# Reshaping a minibinder against structural protein P5

A histidine on a helix of structural protein P5 lies at the centre of the site addressed here, where a 63-residue minibinder lays its second strand along the target.

Target sequence (possibly a single domain): MSTTETRGVRNRNPGNIDYNPANKWQGQLPHNPALEKRFARFDTPENGIRALGKVLLTYQRKHGLRTVKAIISRWAPAVENDTAAYVRAVEANTGTRPGAEIDLAQAAVMAGFVKAIIHHENAGYEYPAAVLAEGVRRALL

Starting binder: QKELRRYILRVEWIDPDGEPDAKQYYLDANDVEAIIRFAMRVKRYYKNQGYFIYKMIVKEDLR

The predicted pose of the binder on its target:
């Protein structure tokens, strides 16, 4: 069965982070509206994964969000989501008890969190394990 | 009412640049009506943004 290449995979931006001229992400390509009008584009998927991880770290470090529910509610407001189901999926991927506080600075926790978001945003797309691990490593630096 | 079961709703659409795109949603539901209501909410969300969903697939998430 053929799979659809998603917008996030094409852009090497699996979190679909909006282009913002005030931001300059590591590995961000110049904005090119002929190719992509809304989202940032990255030179490698590792740098796109890094950017996603950095956004999540900001939620925790700057905004004090310490549970999967709090972080997902900020990341993906409920308009089109079953937020509880999304939260449970992320808790499963991080090995986190329902409602427990988490530390995204732990690589395994960040990897599980990012992987669940990538699945959600990109219809179950799976990067090679080394690509995911390297993006997470860069996010945690 | 049955116990909640976990589902994945896969949606596929054409984006504004004419390229196919897709997403998956997590859903907990205990009957078919709840699944249909959620799918219709997602379809409406994309329609309101001017996108056309051409495929929707629901699968139980047994993982």
């Amino acid at each position: 069965m053929s799979t659809t290449e998603t917008r996030g995979v094409r852009n090497r931006n699996p979190g679909n982070i909006d282009y913002n001229p005030a931001n300059k992400w590591q590995g961000q390509l110049p904005h090119n509206p002929a190719l992509e009008k809304r989202f940032a584009r990255f030179d490698t998927p590792e740098n796109g994964i890094r950017a996603l991880g950095k956004v999540l770290l900001t939620y925790q470090r700057k905004h004090g969000l310490r549970t999967v529910k709090a972080i997902i509610s900020r990341w993906a407001p409920a308009v089109e989501n079953d937020t509880a189901a999304y939260v449970r999926a992320v808790e499963a991927n991080t090995g986190t008890r329902p409602g427990a506080e988490i530390d995204l600075a732990q690589a395994a926790v960040m990897a599980g969190f990012v992987k669940a978001i990538i699945h959600h945003e990109n219809a179950g797309y799976e990067y090679p394990a080394a690509v995911l691990a390297e993006g997470v490593r860069r996010a945690l630096l | 009412q049955k116990e909640l079961r976990r589902y994945i709703l896969r949606v596929e659409w054409i984006d504004p640049d004419g390229e196919p795109d897709a997403k998956q949603y997590y859903l907990d539901a205990n009957d078919v009506e709840a699944i249909i209501r959620f799918a219709m909410r997602v379809k409406r969300y994309y329609k309101n943004q001017g996108y056309f969903i051409y495929k929707m697939i629901v699968k139980e998430d047994l993982r």

All structures and binding outcomes here come from computation, not measurement. Substitutions are always in the binder, and each design is built on, and compared with, the best design so far.

## Design 1

Problem: Should I expect Tyr26→Met to boost binding?

Solution: No, expect a steep decline. On strand 2, Tyr26 rests against the target's Ala85, Tyr86, Ala89 and His120. With methionine, no reliable complex emerges, suggesting that a flexible chain cannot replace the broad ring.

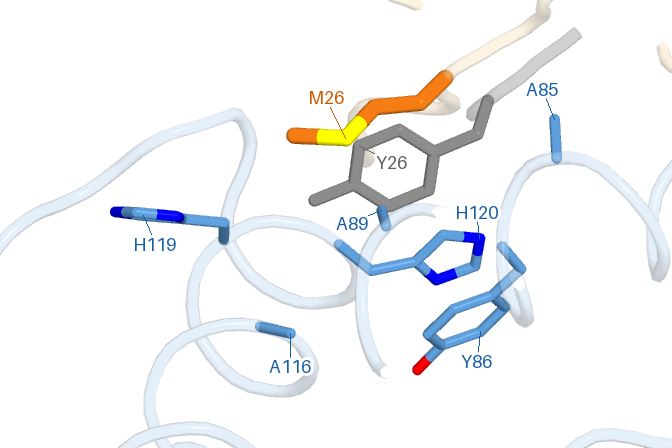
Tyr26→Met near target Ala85, Tyr86, Ala89 and His120, with the old side chain gray, the new orange and the target's residues blue. Only one of the repeated predictions is pictured each time, with dashes for its possible hydrogen bonds; only those that persist from model to model count as bonds in the text.

## Design 2

Problem: With Gln24→Tyr, is predicted binding tightened or loosened?

Solution: Seemingly neither. On strand 2, Gln24 touches target His119 and Ala123 and hydrogen-bonds to the backbones of His120 and Gly124. Tyrosine covers all of these but loses the Gly124 bond, perhaps an even trade. Gln24 stays.

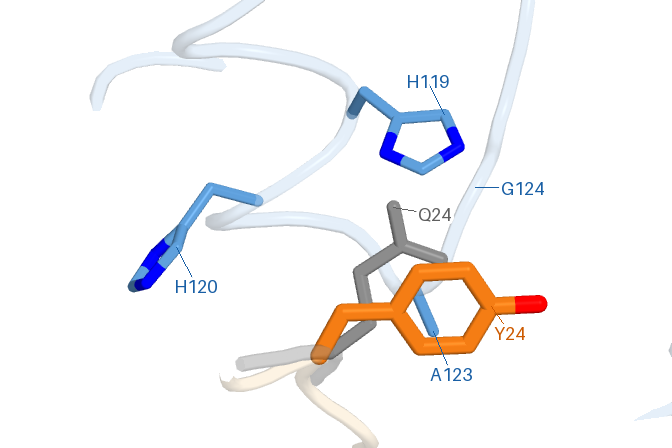
Gln24→Tyr beside target His119, His120, Ala123 and Gly124.

## Design 3

Problem: Is the Tyr26→Ile variant predicted to bind the target worse?

Solution: Yes, worse. The ring's contacts around target Tyr86 give way to an uncertain placement. Isoleucine is hydrophobic but short and branched, so greasiness alone seems insufficient.

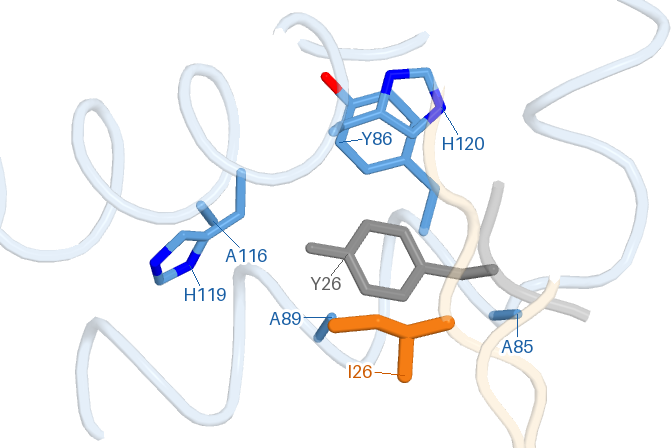
Tyr26→Ile near target Ala85, Tyr86, Ala89 and His120.

## Design 4

Problem: Should I expect Arg63→His to boost binding?

Solution: No, expect no change. Neither residue at the binder's tail holds a lasting target contact. Arg63 stays.

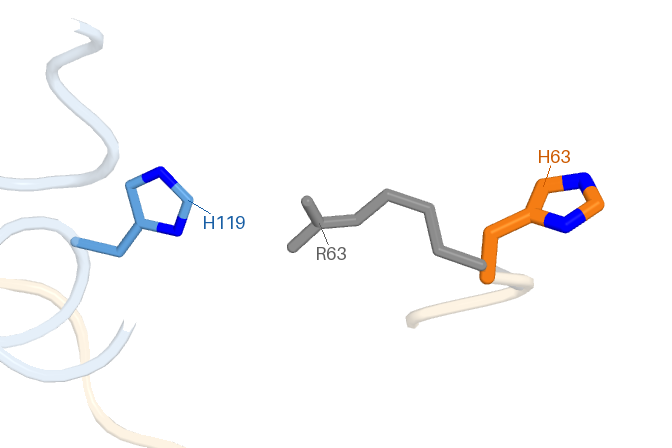
Arg63→His with target His119.

## Design 5

Problem: With Asp28→His, is predicted binding tightened or loosened?

Solution: Loosened, by the look of it. On strand 2, Asp28 forms a salt bridge with target Arg88, touches Ala85 and bonds through its backbone to the like-charged Asp82. Histidine yields no dependable complex; it removes the charge, and its ring may fit poorly.

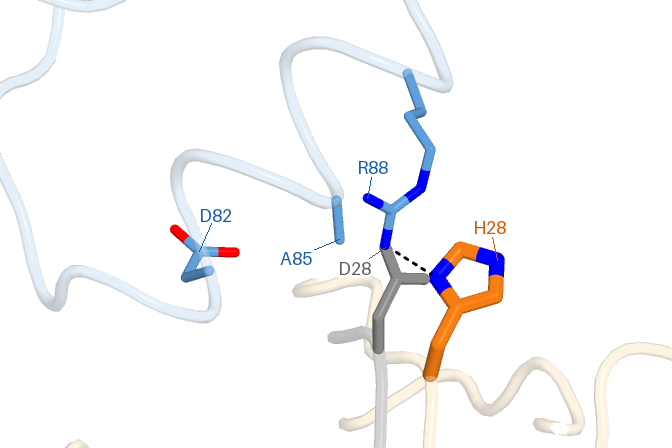
Asp28→His near target Asp82, Ala85 and Arg88.

## Design 6

Problem: Is the Asp21→Glu variant predicted to bind the target worse?

Solution: Yes, far worse. Asp21, on strand 2, nestles against target Thr6 and Arg7 and hydrogen-bonds to the Arg7 backbone. Glutamate leaves the binder's position unresolved. The charge is unchanged, so the extra length is the likely problem.

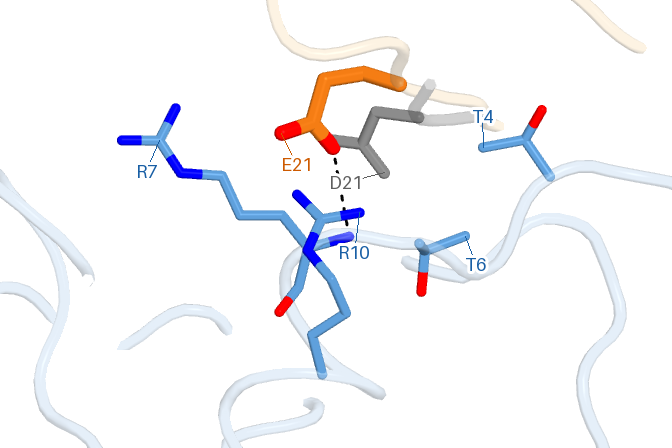
Asp21→Glu beside target Thr6 and Arg7.

## Design 7

Problem: Should I expect Tyr26→Arg to boost binding?

Solution: No, expect a decline. No convincing complex forms. Arginine has reach, but its charged tip probably suits the largely nonpolar patch around target Ala85 and Ala89 less than a ring does.

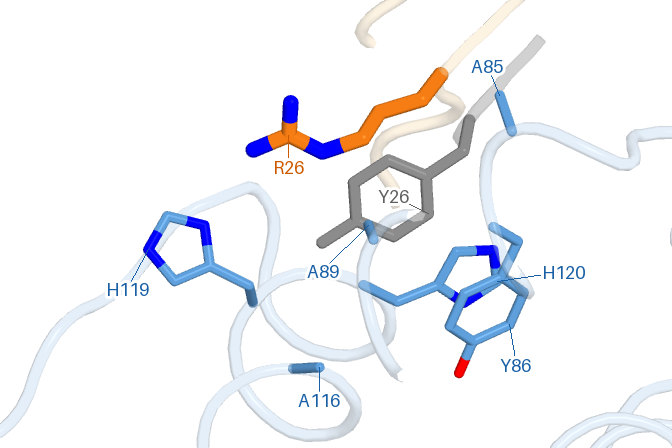
Tyr26→Arg near target Ala85, Tyr86, Ala89 and His120.

## Design 8

Problem: With Tyr25→Lys, is predicted binding tightened or loosened?

Solution: Tightened, by the look of it. On strand 2, Tyr25 lies against target Glu80, Asn81 and His120, whereas lysine only grazes His120. Elsewhere, binder Asp17 and Glu19 gain salt bridges to target Arg7 and Arg10, respectively. A positive charge may suit the acidic loop around Glu80, though local contacts do not explain the gain. Lys25 is carried forward.

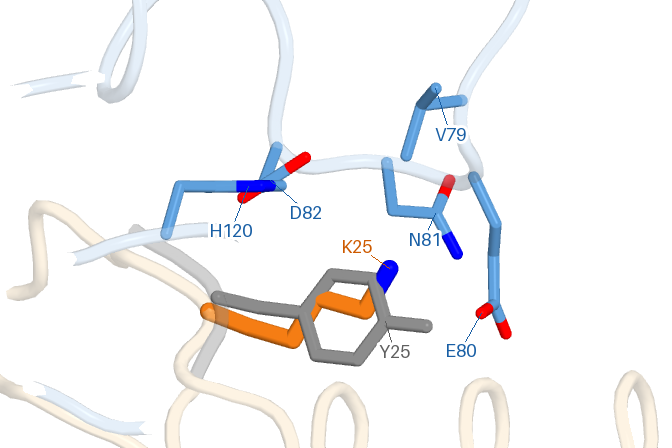
Tyr25→Lys near target Glu80, Asn81 and His120.

## Design 9

Problem: Is the Pro20→Asp + Lys23→Tyr variant predicted to bind the target worse?

Solution: Yes, far worse. On strand 2, Pro20's backbone bonds to target Arg10, while Lys23 holds Glu121 by a salt bridge and a hydrogen bond. The variant finds no settled position. Losing that bridge is a plausible cause, but neither substitution is tested alone.

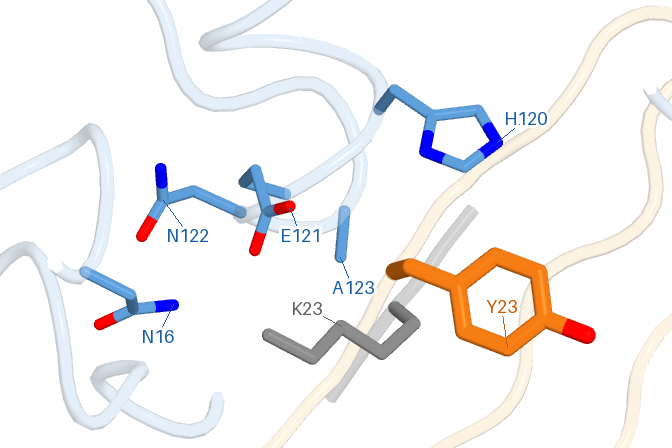
Lys23→Tyr, laid onto the earlier design's pose, near target His120 and Glu121.

## Design 10

Problem: Should I expect Pro20→Arg to boost binding?

Solution: Yes, a boost is likely. Arginine keeps the backbone bond to target Arg10. Farther along, binder Gln24 regains contact with His119, and Tyr26 bonds to the Ala116 backbone. Proline fits strands poorly, so its removal may let this one settle. Arg20 is carried forward.

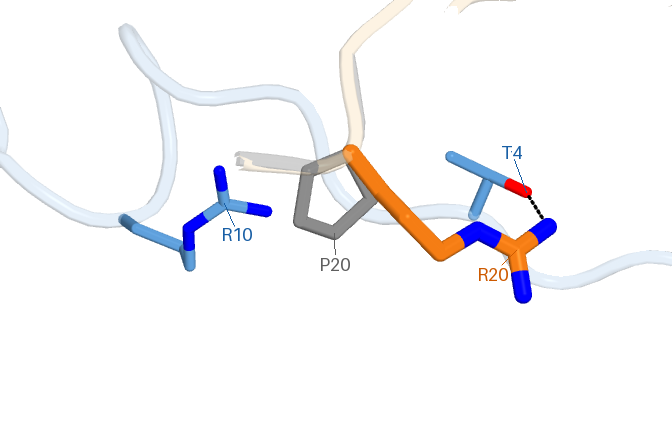
Pro20→Arg near target Thr4 and Arg10.

## Design 11

Problem: With Glu19→Leu + Arg63→Glu, is predicted binding tightened or loosened?

Solution: Greatly loosened, by the look of it. Glu19, on strand 2, touches target Arg7 and pairs with Arg10, despite nearby Glu36; Arg63 merely brushes His119. No reliable complex remains. Leucine cannot form the salt bridge, making it the likelier, though unproven, cause.

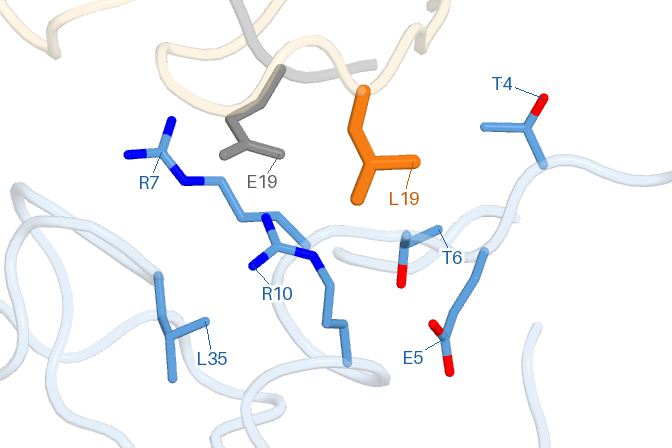
Glu19→Leu near target Arg7 and Arg10.

## Design 12

Problem: Is the Gln24→Tyr + Asp28→Gln variant predicted to bind the target worse?

Solution: No, about equally. Tyr24 again spreads over target His119 through Gly124. Gln28 keeps the Asp82 backbone bond and Ala85 contact, shedding both the attraction to Arg88 and the repulsion from Asp82. These may cancel, so the bridge appears dispensable. Neither substitution is kept.

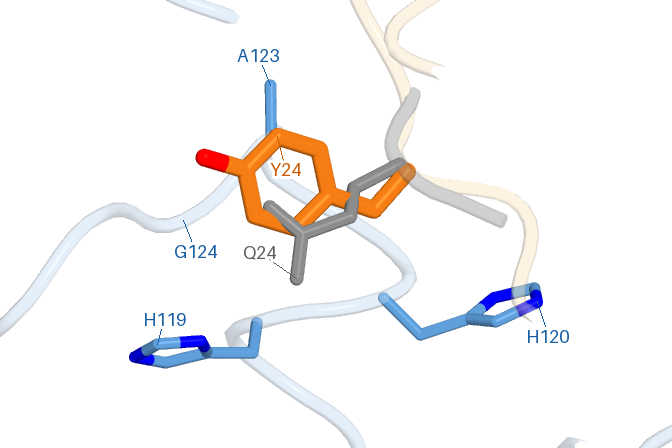
Gln24→Tyr beside target His119, His120, Ala123 and Gly124.

## Design 13

Problem: Should I expect Asp15→Glu + Ala22→Glu to boost binding?

Solution: No, expect a steep decline. Asp15, on strand 1, pairs with target Arg7; Ala22, on strand 2, skims Thr6 and Glu121 through Ala123. The variant's placement is uncertain. Glu22 may crowd its neighbours and repel Glu121, or the longer Glu15 may spoil its bridge.

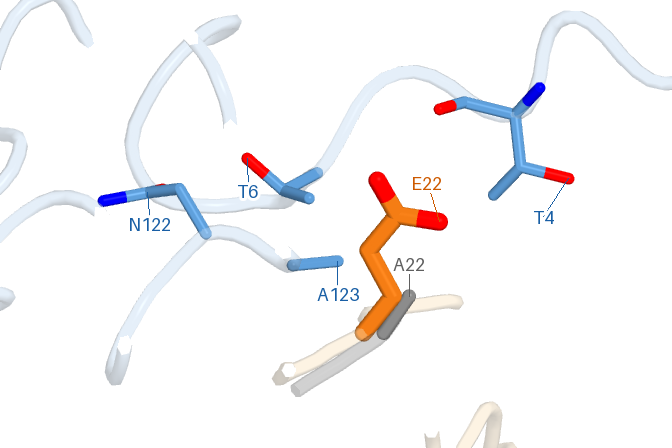
Ala22→Glu, laid onto the earlier design's pose, near target Thr6, Asn122 and Ala123.

## Design 14

Problem: With Val11→Ile + Gln24→Tyr, is predicted binding tightened or loosened?

Solution: Tightened, by the look of it. Position 11, on strand 1, makes no lasting target contact either way. Tyr24 covers the same patch as in earlier designs, while binder Lys25 now leans on His120 and Tyr26 bonds to His119. Since Tyr24 alone was neutral earlier, Ile11 may help by bracing the fold, but it is never isolated. Both are carried forward.

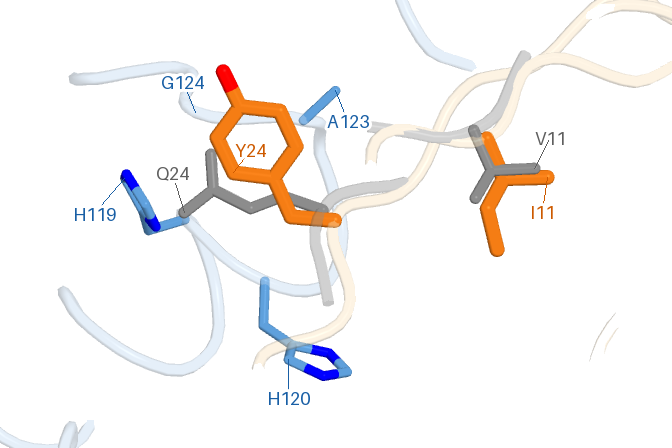
Val11→Ile + Gln24→Tyr, with target His119, His120, Ala123 and Gly124.

## Design 15

Problem: Is the Arg10→His + Gln49→Met variant predicted to bind the target worse?

Solution: No, better. Binder position 10, on strand 1, only brushes target Ala123 before and after, and position 49, on the helix, has no steady contact. Binder Arg41 even loses its bond to the Asn81 backbone. The contacts leave this gain unexplained. Both substitutions are carried forward.

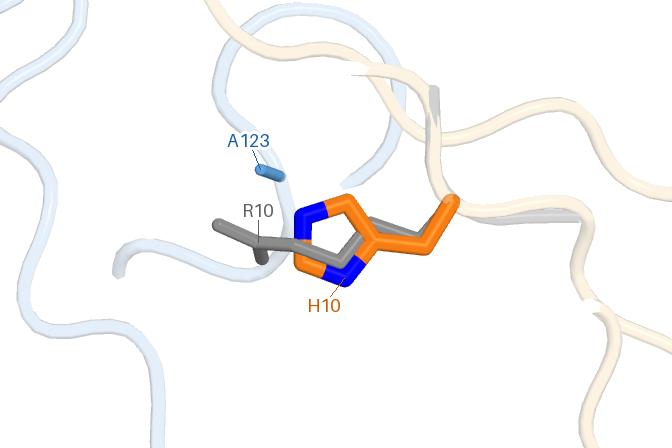
Binder Arg10→His near target Ala123.

## Design 16

Problem: Should I expect Tyr26→Gln + Lys59→Leu to boost binding?

Solution: No, expect a decline. Gln26 still touches target Ala85, Tyr86 and Ala89, but loses His119, His120 and the bond to Ala116. Position 59, on strand 3, stays out of contact, so the missing ring is the likelier cause.

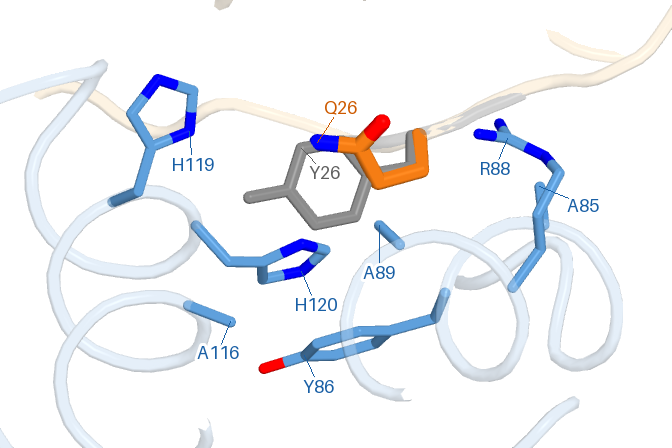
Tyr26→Gln near target Tyr86, Ala116, His119 and His120.

## Design 17

Problem: With Leu27→Thr + Tyr54→Thr, is predicted binding tightened or loosened?

Solution: Loosened, by the look of it. On strand 2, Leu27 grazes target Asp82, Ala85 and Arg88; threonine instead hydrogen-bonds to Asp82. Position 54, on strand 3, makes no lasting contact. Elsewhere, binder Asp17 loses its bridge to Arg7, although Lys25 gains one to Glu80. Shrinking these large side chains may weaken the binder's fold.

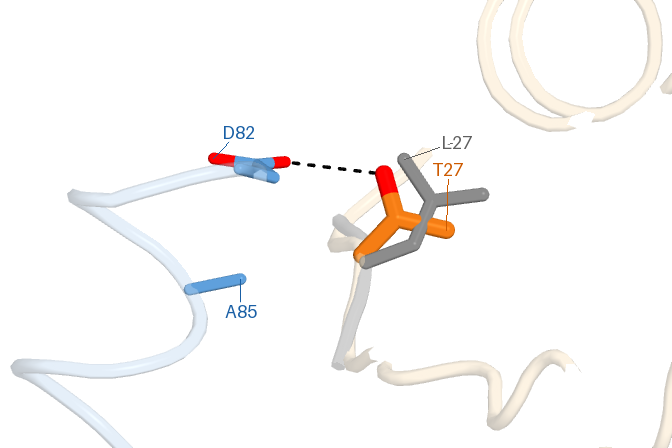
Leu27→Thr beside target Asp82 and Ala85.

## Design 18

Problem: Is the Leu27→Thr + Ile36→Val variant predicted to bind the target worse?

Solution: Yes, worse. Thr27 again bonds to target Asp82, position 36 on the helix stays out of contact, and binder Tyr26 loses its bond to Ala116. Thr27 is common to both declines, hinting that leucine's bulk matters more than the new bond, though it is never tested alone.

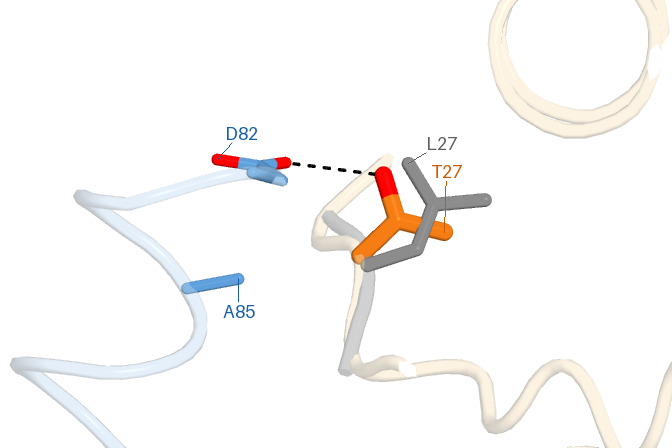
Leu27→Thr with target Asp82 and Ala85.

## Design 19

Problem: Should I expect Tyr26→Ile + Lys55→Arg to boost binding?

Solution: No, expect a decline. Ile26 retains only target Ala85 and His120, losing the ring's other contacts and hydrogen bonds. On strand 3, Arg55 just reaches target Met1, where lysine had no steady contact. Ile26 alone also fared worse earlier, so it probably accounts for the loss.

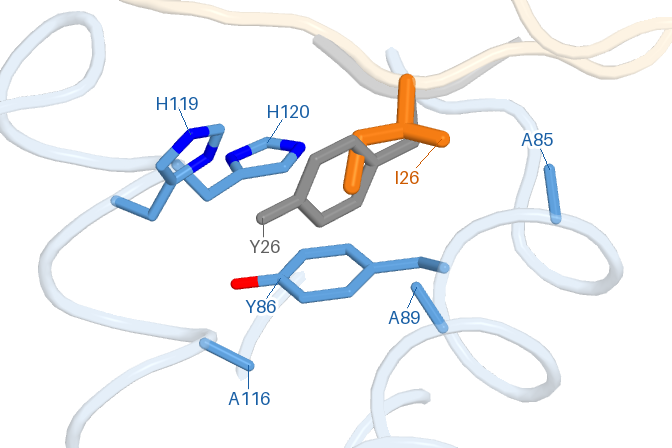
Tyr26→Ile near target Ala85, Tyr86, His119 and His120.

## The resulting binder

Design 15 is the best overall, carrying Arg10→His + Val11→Ile + Pro20→Arg + Gln24→Tyr + Tyr25→Lys + Gln49→Met. It is predicted to bind far better than the start, with a confidently modelled interface.

Final sequence: QKELRRYILHIEWIDPDGERDAKYKYLDANDVEAIIRFAMRVKRYYKNMGYFIYKMIVKEDLR

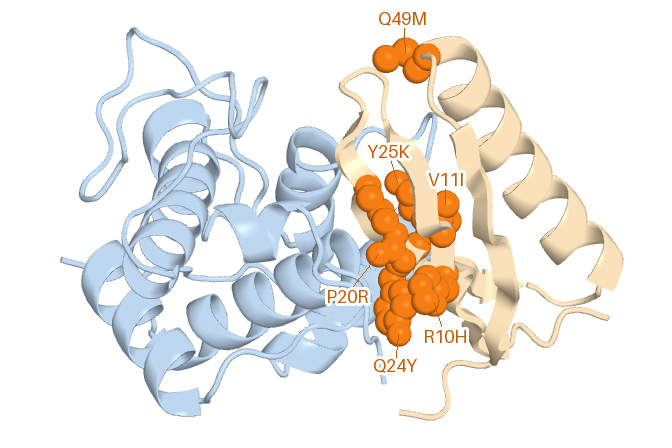
The final complex, with the target pale blue, the binder pale orange and side chains that differ from the start as orange spheres.

## What this target wants

The predictions favor a binder whose second strand carries the interface, with Tyr24 pairing backbone to backbone with target His120. Tyrosine is preferred at 26, where its ring spans target Ala85, Tyr86, Ala89 and His120 and it hydrogen-bonds to Ala116 and His119. Position 24 accepts glutamine or tyrosine, and 28 aspartate or apparently glutamine.

They also favor matched charges: binder Asp15, Asp17, Glu19 and a short Asp21 facing target Arg7 and Arg10, with Lys23 at Glu121 and Lys25 by the Glu80 loop. Binder Phe38, Arg41, Tyr45 and Tyr46 cover that loop from the helix, though none is varied. Arginine is preferred to proline at 20.

The predictions argue against replacing Tyr26, lengthening Asp21 or placing histidine at 28. Less certainly, since these come only in pairs, they discourage removing the charges at 19 and 23, enlarging Ala22 or shrinking Leu27.